Client: The target is an acyl carrier protein from Actinomycetes, possibly just one domain of it: MSTEPTEAPARDEVESTVHRLLAEILYVEPEEVDLETGFIDLGLDSILAVEYVAQLKSELGVSETIEELHDLGTPRALVDHILAESAAA

The starting design is a 73-residue minibinder: SRRRFTAAEVRTLFRWNGFELEEDDDEEFIEEGAEILEEAAERLEEAESDEERRRIVDEFRRRFDELIARYAQ

Modelled complex:
């Protein structure tokens, strides 16, 4: 007997999207983006952050702000935050 | 639809670059930063391709970096 958990996005989906969009915004290969490396250290600057937040909203339906992105600091923290907000809903 | 940027948002973007703005002392930089971001948002809304968006982002990144450099002087 199997039960399908279907309401919130899976960690794999959120992680893959966060990772891919970041590589696309930074114009690098996905292998160059380490989710544990800080956004600033990866080369995400203030203007790119504006576009990145917009793409996250478009693809994941999330409403992250530039301030939240700054405070979270790393792509891993962003993934965890998105999943935590989805679970709390 | 014209996006407006708040002083808090501009301060966050300066902080992203390692600088702490003071609202009362740095009004000129806050206003200029908001203008750059508002122009970028308008141009990006009008953009028709990913290549055009990239050129717009690169142009406005350069303008914001110049603003940061003047602040750091």
């Amino acid at each position: 007997m199997s039960t399908e958990p279907t309401e919130a996005p899976a960690r794999d989906e959120v992680e893959s999207t966060v990772h891919r969009l970041l590589a696309e915004i930074l114009y690098v290969e996905p292998e160059e983006v380490d989710l544990e490396t800080g956004f600033i250290d990866l080369g995400l600057d203030s203007i790119l952050a504006v576009e990145y937040v917009a793409q996250l909203k478009s693809e994941l339906g999330v409403s992250e702000t530039i301030e939240e992105l700054h405070d979270l600091g790393t792509p891993r923290a962003l993934v965890d935050h998105i999943l935590a907000e989805s679970a709390a809903a | 639809s014209r996006r407006r940027f708040t002083a808090a948002e501009v301060r966050t973007l300066f902080r992203w670059n390692g600088f702490e703005l003071e609202e009362d002392d740095d009004e000129e930089f806050i206003e200029e930063g908001a203008e750059i971001l508002e122009e970028a948002a308008e141009r990006l809304e009008e953009a028709e391709s990913d290549e055009e968006r990239r050129r717009i982002v690169d142009e406005f990144r350069r303008r914001f970096d110049e603003l940061i450099a003047r602040y750091a002087q």

What is the site like?

Consultant: It is mostly helical. The target offers hydrophobic I47, L48, V50 and I66 among polar D45, S46, E51, E67 and H70, with Y27 in a loop. The binder meets it with helices 1 and 3. All structures and outcomes here are computed, not measured.

Client: Each candidate modifies the baseline, the best design so far. How does T12→K + R15→N + W16→I + V57→F fare?

Consultant: It ranks lower. In the baseline, binder T12, R15 and W16 gather around target H70, while V57 covers target I47 and L48. The candidate has no reliable placement, and no single replacement can be blamed.

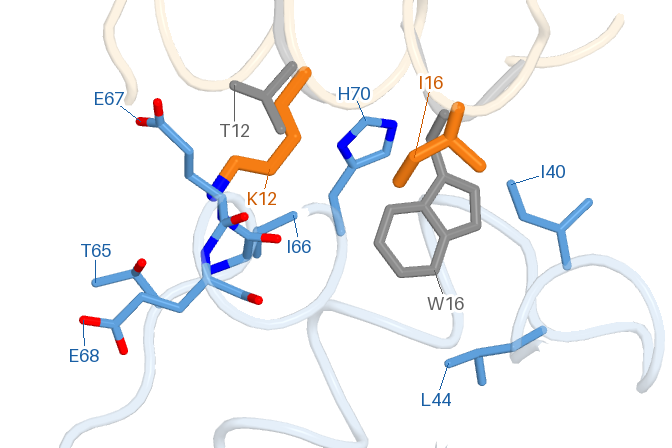
W16→I and T12→K overlaid on the earlier pose near target I40, L44, I66, E67 and H70, with old side chains gray, new ones orange and target residues blue. These views use one predicted model apiece and draw its polar contacts as dashes; some don't hold up in repeat predictions, and the text doesn't count them.

Client: What about F60→A?

Consultant: The predicted effect is positive, and this becomes the baseline. The helix 3 phenylalanine only grazes target I47, whereas alanine sits against it, and binder L13 gains target V50. Less bulk may let the helix settle closer, although binder R54 and F64 loosen their contacts with target Y27 and S46.

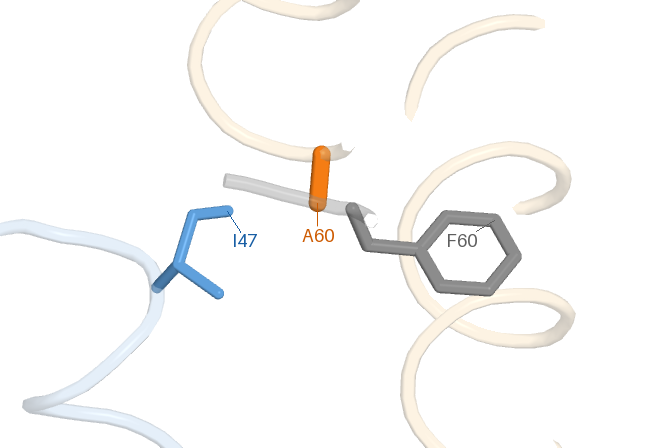
F60→A beside target I47.

Client: And E9→M?

Consultant: That is predicted to be strongly deleterious. The helix 1 glutamate lies against target I66, which might seem to suit methionine, yet the candidate cannot be placed with confidence. The contacts do not explain why.

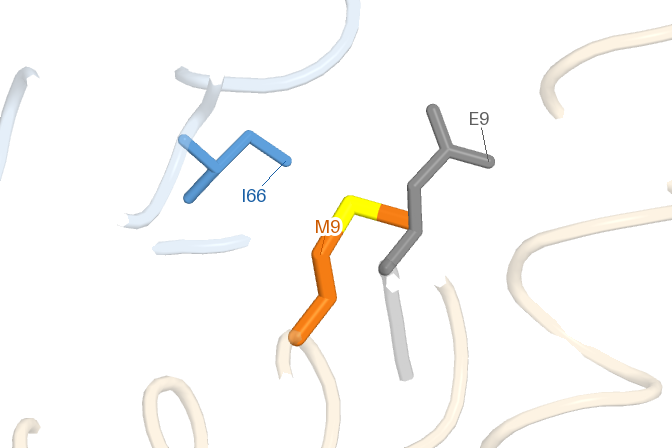
E9→M beside target I66.

Client: What does F5→K do?

Consultant: It ranks lower. Binder F5 reaches from a loop to target V50, and with lysine the binding mode becomes uncertain. A charged side chain is probably a poor cover for valine.

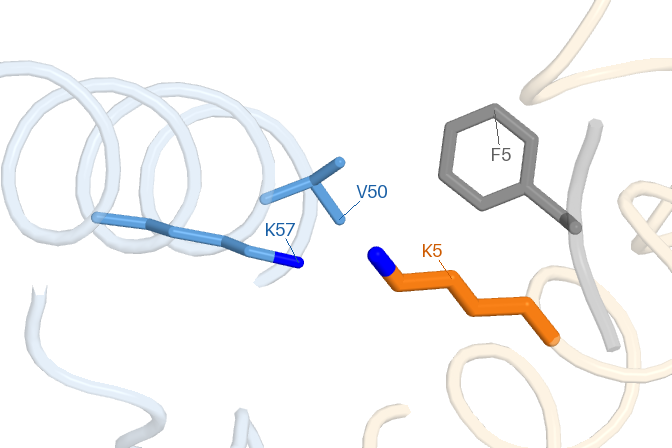
F5→K overlaid on the earlier pose near target V50 and K57.

Client: How about R54→S?

Consultant: The predicted effect is negative. This helix 3 arginine only brushes target Y27, yet serine leaves no dependable pose. So light a contact hardly accounts for that.

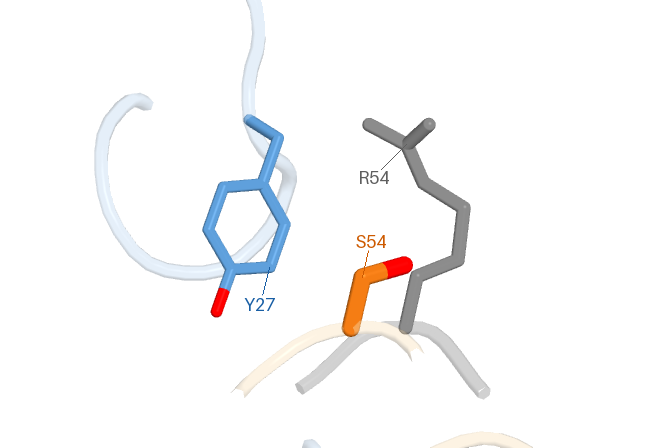
R54→S beside target Y27.

Client: And N17→D?

Consultant: It ranks far higher and is carried forward. The helix 1 asparagine scarcely reaches target S46, but aspartate hydrogen-bonds to both its side chain and backbone. Binder R61 also gains a hydrogen bond to S46. That serine lies near the start of a helix, where exposed backbone NH groups plausibly welcome a carboxylate.

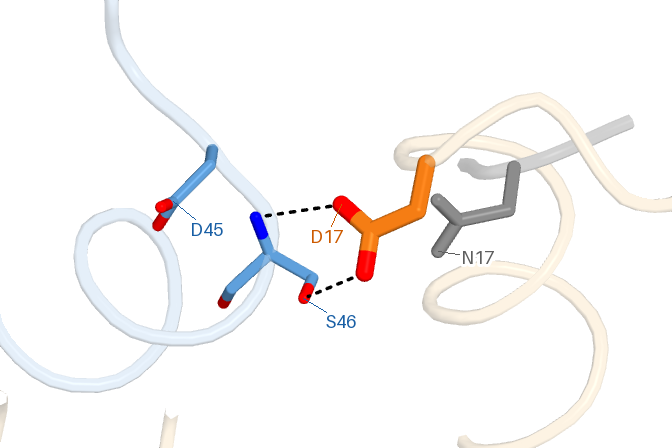
N17→D beside target D45 and S46.

Client: What happens with A8→S + E23→P + D25→E?

Consultant: The set is predicted to be neutral, so the baseline stays. In helix 1, serine turns alanine's faint contact with target E67 into a hydrogen bond. The two loop positions have no lasting target contact before or after.

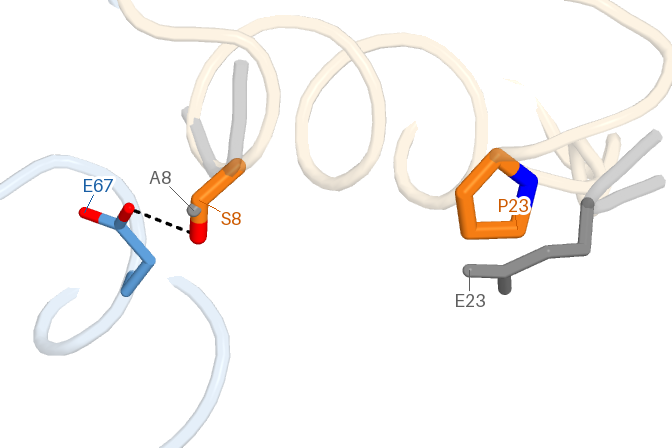
A8→S and E23→P, with target E67.

Client: And F5→D + R54→K + A60→K + F64→H?

Consultant: It ranks far lower. The original residues meet target V50, Y27 and I47, and the candidate has no trustworthy pose. Putting polar groups against hydrophobic surface is a likely cost, though the replacements cannot be separated.

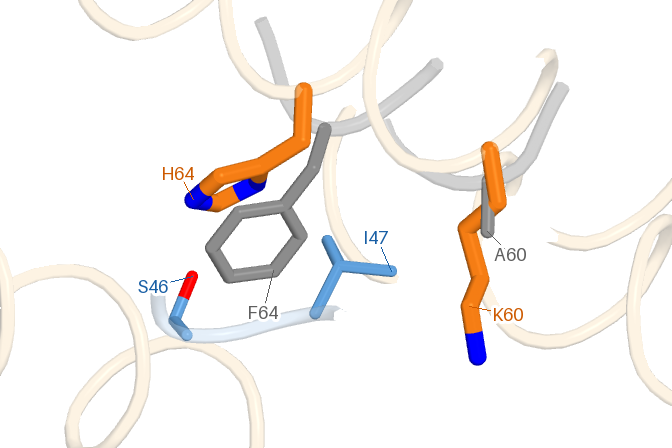
F64→H and A60→K near target S46 and I47.

Client: What about W16→I + F19→Y + A60→F + E66→A?

Consultant: The predicted effect is negative. Binder W16 spreads over target I40, L44, D45, S46, A49, L69 and H70 and hydrogen-bonds to the L44 backbone; isoleucine keeps only D45 and H70. Restored F60 again just grazes target I47, and binder R61 loses that isoleucine and its S46 hydrogen bond. Binder positions 19 and 66 stay off the interface. Undoing F60→A may contribute.

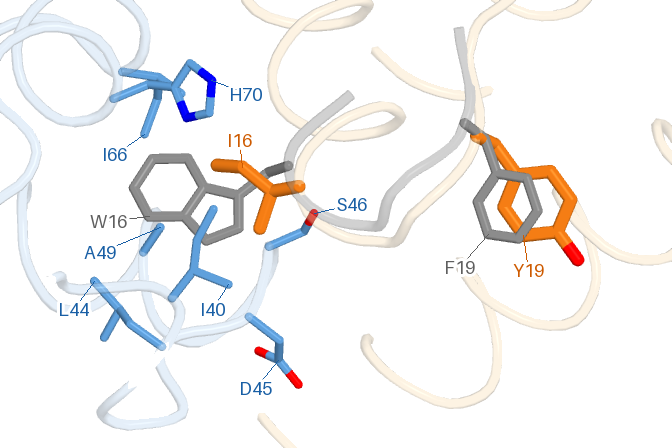
W16→I and F19→Y, with target I40, L44, D45, S46 and H70.

Client: How does A8→Q + R54→L + V57→I do?

Consultant: It ranks lower. The new side chains keep the same target partners: E67 faintly, Y27, and I47 with L48, respectively. Binder R53 gains a salt bridge to target E51, but R61 loses its packing against target D45 and its hydrogen bond to S46, which may outweigh the gain.

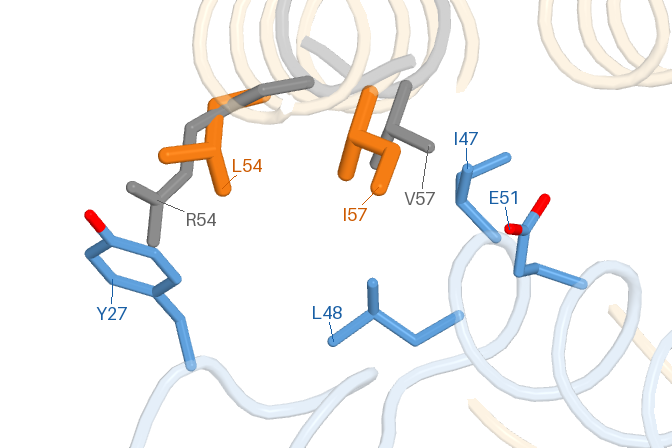
V57→I and R54→L near target Y27, I47, L48 and E51.

Client: And A8→E + E9→M + T12→I + F64→L?

Consultant: This is predicted to be deleterious. Methionine removes a like-charge pairing with target E67, E8 hardly reaches that residue, and L64 keeps target I47. However, position 12 loses target I66, binder L13 loses V50, and W16 loses D45 and its backbone hydrogen bond while gaining target F39. Helix 1 seems to sit differently.

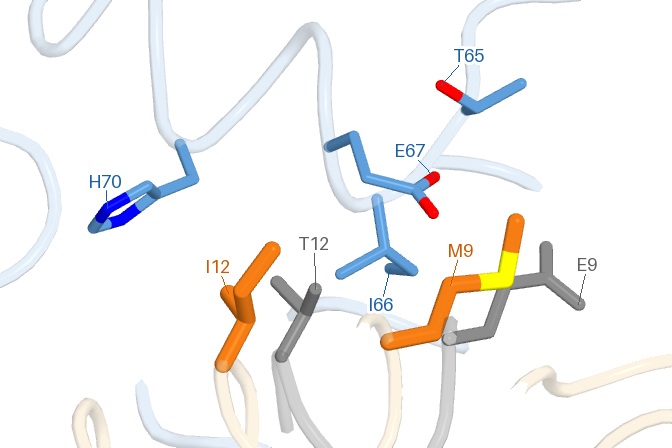
T12→I and E9→M near target I66, E67 and H70.

Client: What about F5→I + R15→K + R53→Y?

Consultant: The predicted effect is strongly negative. Binder F5 rests on target V50, while the arginines lightly touch target H70 and E51. No convincing pose emerges, so the cause is unresolved.

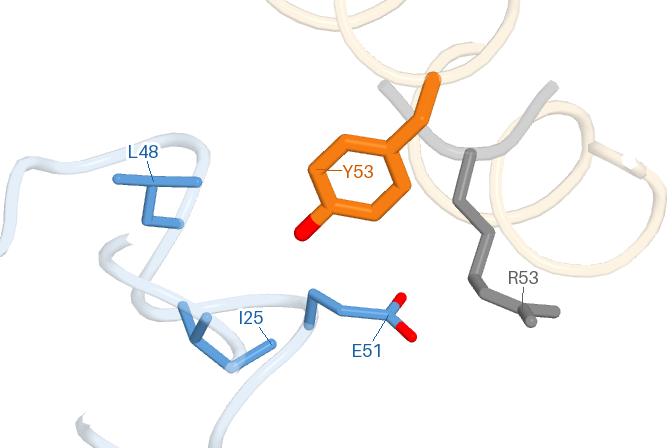
R53→Y near target I25, L48 and E51.

Client: What does W16→I do alone?

Consultant: It is predicted to be neutral, and the baseline stays. Isoleucine again retains only target D45 and H70, giving up the backbone hydrogen bond. The tryptophan's broad footprint apparently adds little, which points to the other replacements in the earlier sets containing W16→I.

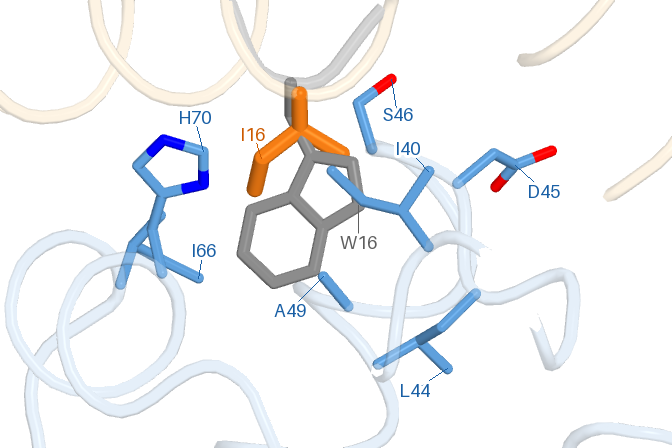
W16→I near target I40, L44, D45, A49 and H70.

Client: And E9→L?

Consultant: It ranks far lower. Leucine removes the like-charge pairing with target E67 and contacts both I66 and E67, while binder L13 loses target V50. As with methionine, a hydrophobic replacement disappoints. Glutamate may help position helix 1, but the local contacts do not show how.

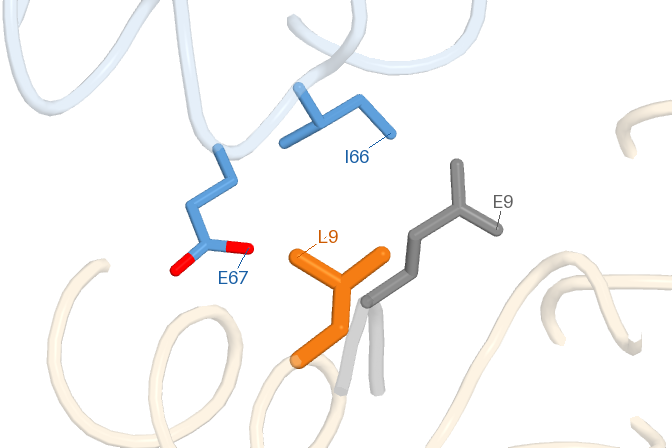
E9→L beside target I66 and E67.

Client: How about A7→E + A8→S + E42→A?

Consultant: The set is predicted to be beneficial and becomes the baseline. Binder S8 hydrogen-bonds to target E67, while positions 7 and 42, in helices 1 and 2, make no steady contact. The same bond appears in an earlier neutral candidate, so serine cannot simply take the credit.

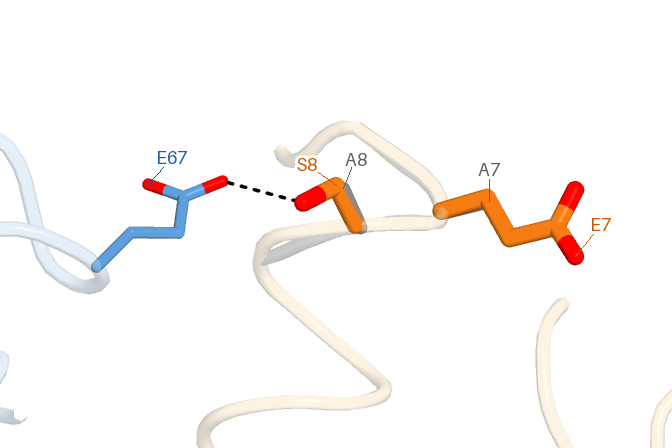
A8→S and A7→E, with target E67.

Client: And L13→F + D17→V + L44→F + A60→D?

Consultant: That ranks far lower. Binder F13 keeps target S46, V50 and I66, binder F44 extends from target E51 to I47 and L48, and D60 hydrogen-bonds to S46. But valine cannot make D17's hydrogen bonds to that serine. Their loss is a plausible cause, though it is not isolated here.

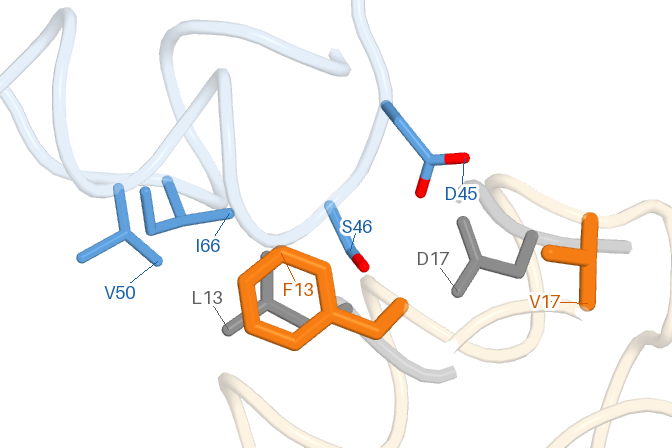
L13→F and D17→V near target D45, S46, V50 and I66.

Client: What does T12→K do alone?

Consultant: The predicted effect is strongly negative. Lysine keeps target E67 and H70 and adds a salt bridge to D71, but gives up I66. Binder E9 also loses a backbone hydrogen bond to target E67, and R61 its packing against D45. An exposed salt bridge probably cannot repay threonine's close fit.

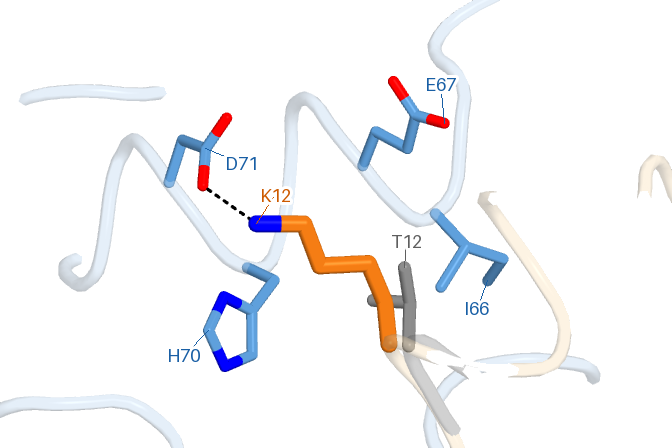
T12→K near target I66, E67, H70 and D71.

Client: And W16→I + E22→K + E48→R + D65→Q?

Consultant: It ranks higher and is carried forward. Position 16 again shrinks to target D45 and H70, and the other positions stay out of contact. Binder L13 gains a backbone hydrogen bond to target S46, and F64 meets that serine, while R61 loses its S46 hydrogen bond and some packing. Since W16→I alone is neutral, removing negative charge opposite an acidic target may be what helps.

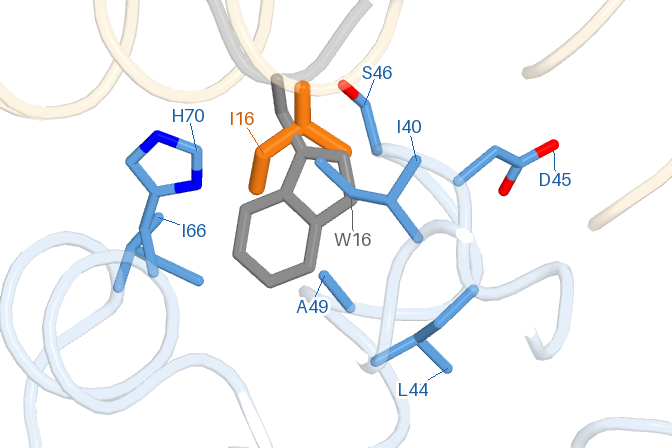
W16→I near target I40, L44, D45, S46 and H70.

Client: Which design is best overall?

Consultant: That last candidate, which ranks far above the start and has a confidently predicted interface. It carries A7→E + A8→S + W16→I + N17→D + E22→K + E42→A + E48→R + F60→A + D65→Q.

Its sequence is: SRRRFTESEVRTLFRIDGFELKEDDDEEFIEEGAEILEEAAARLEEARSDEERRRIVDEARRRFQELIARYAQ

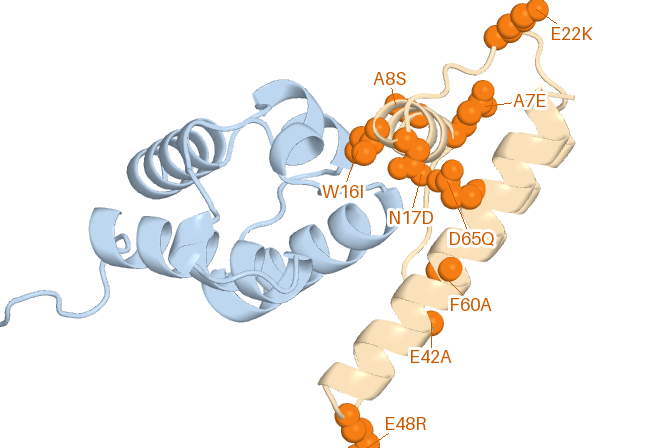
The final complex, with the target pale blue, the binder pale orange and side chains that differ from the start as orange spheres.

Client: So what does this target want from a binder?

Consultant: The predictions most clearly favor aspartate at binder position 17, hydrogen-bonding to target S46, and a small residue at 60 against target I47. They also favor keeping F5 over target V50, E9 beside E67, compact T12 against I66, and R54 near Y27.

The modelled interface is completed by hydrophobic L13, V57 and F64, the S8 hydrogen bond, and salt bridges from R53 and R61 to target E51 and D45, though none is varied alone. Position 16 accepts tryptophan or isoleucine, and less negative charge away from the interface may help.

The predictions disfavor lysine at 5 or 12, methionine or leucine at 9, serine at 54 and phenylalanine at 60, even where a replacement offers a new contact.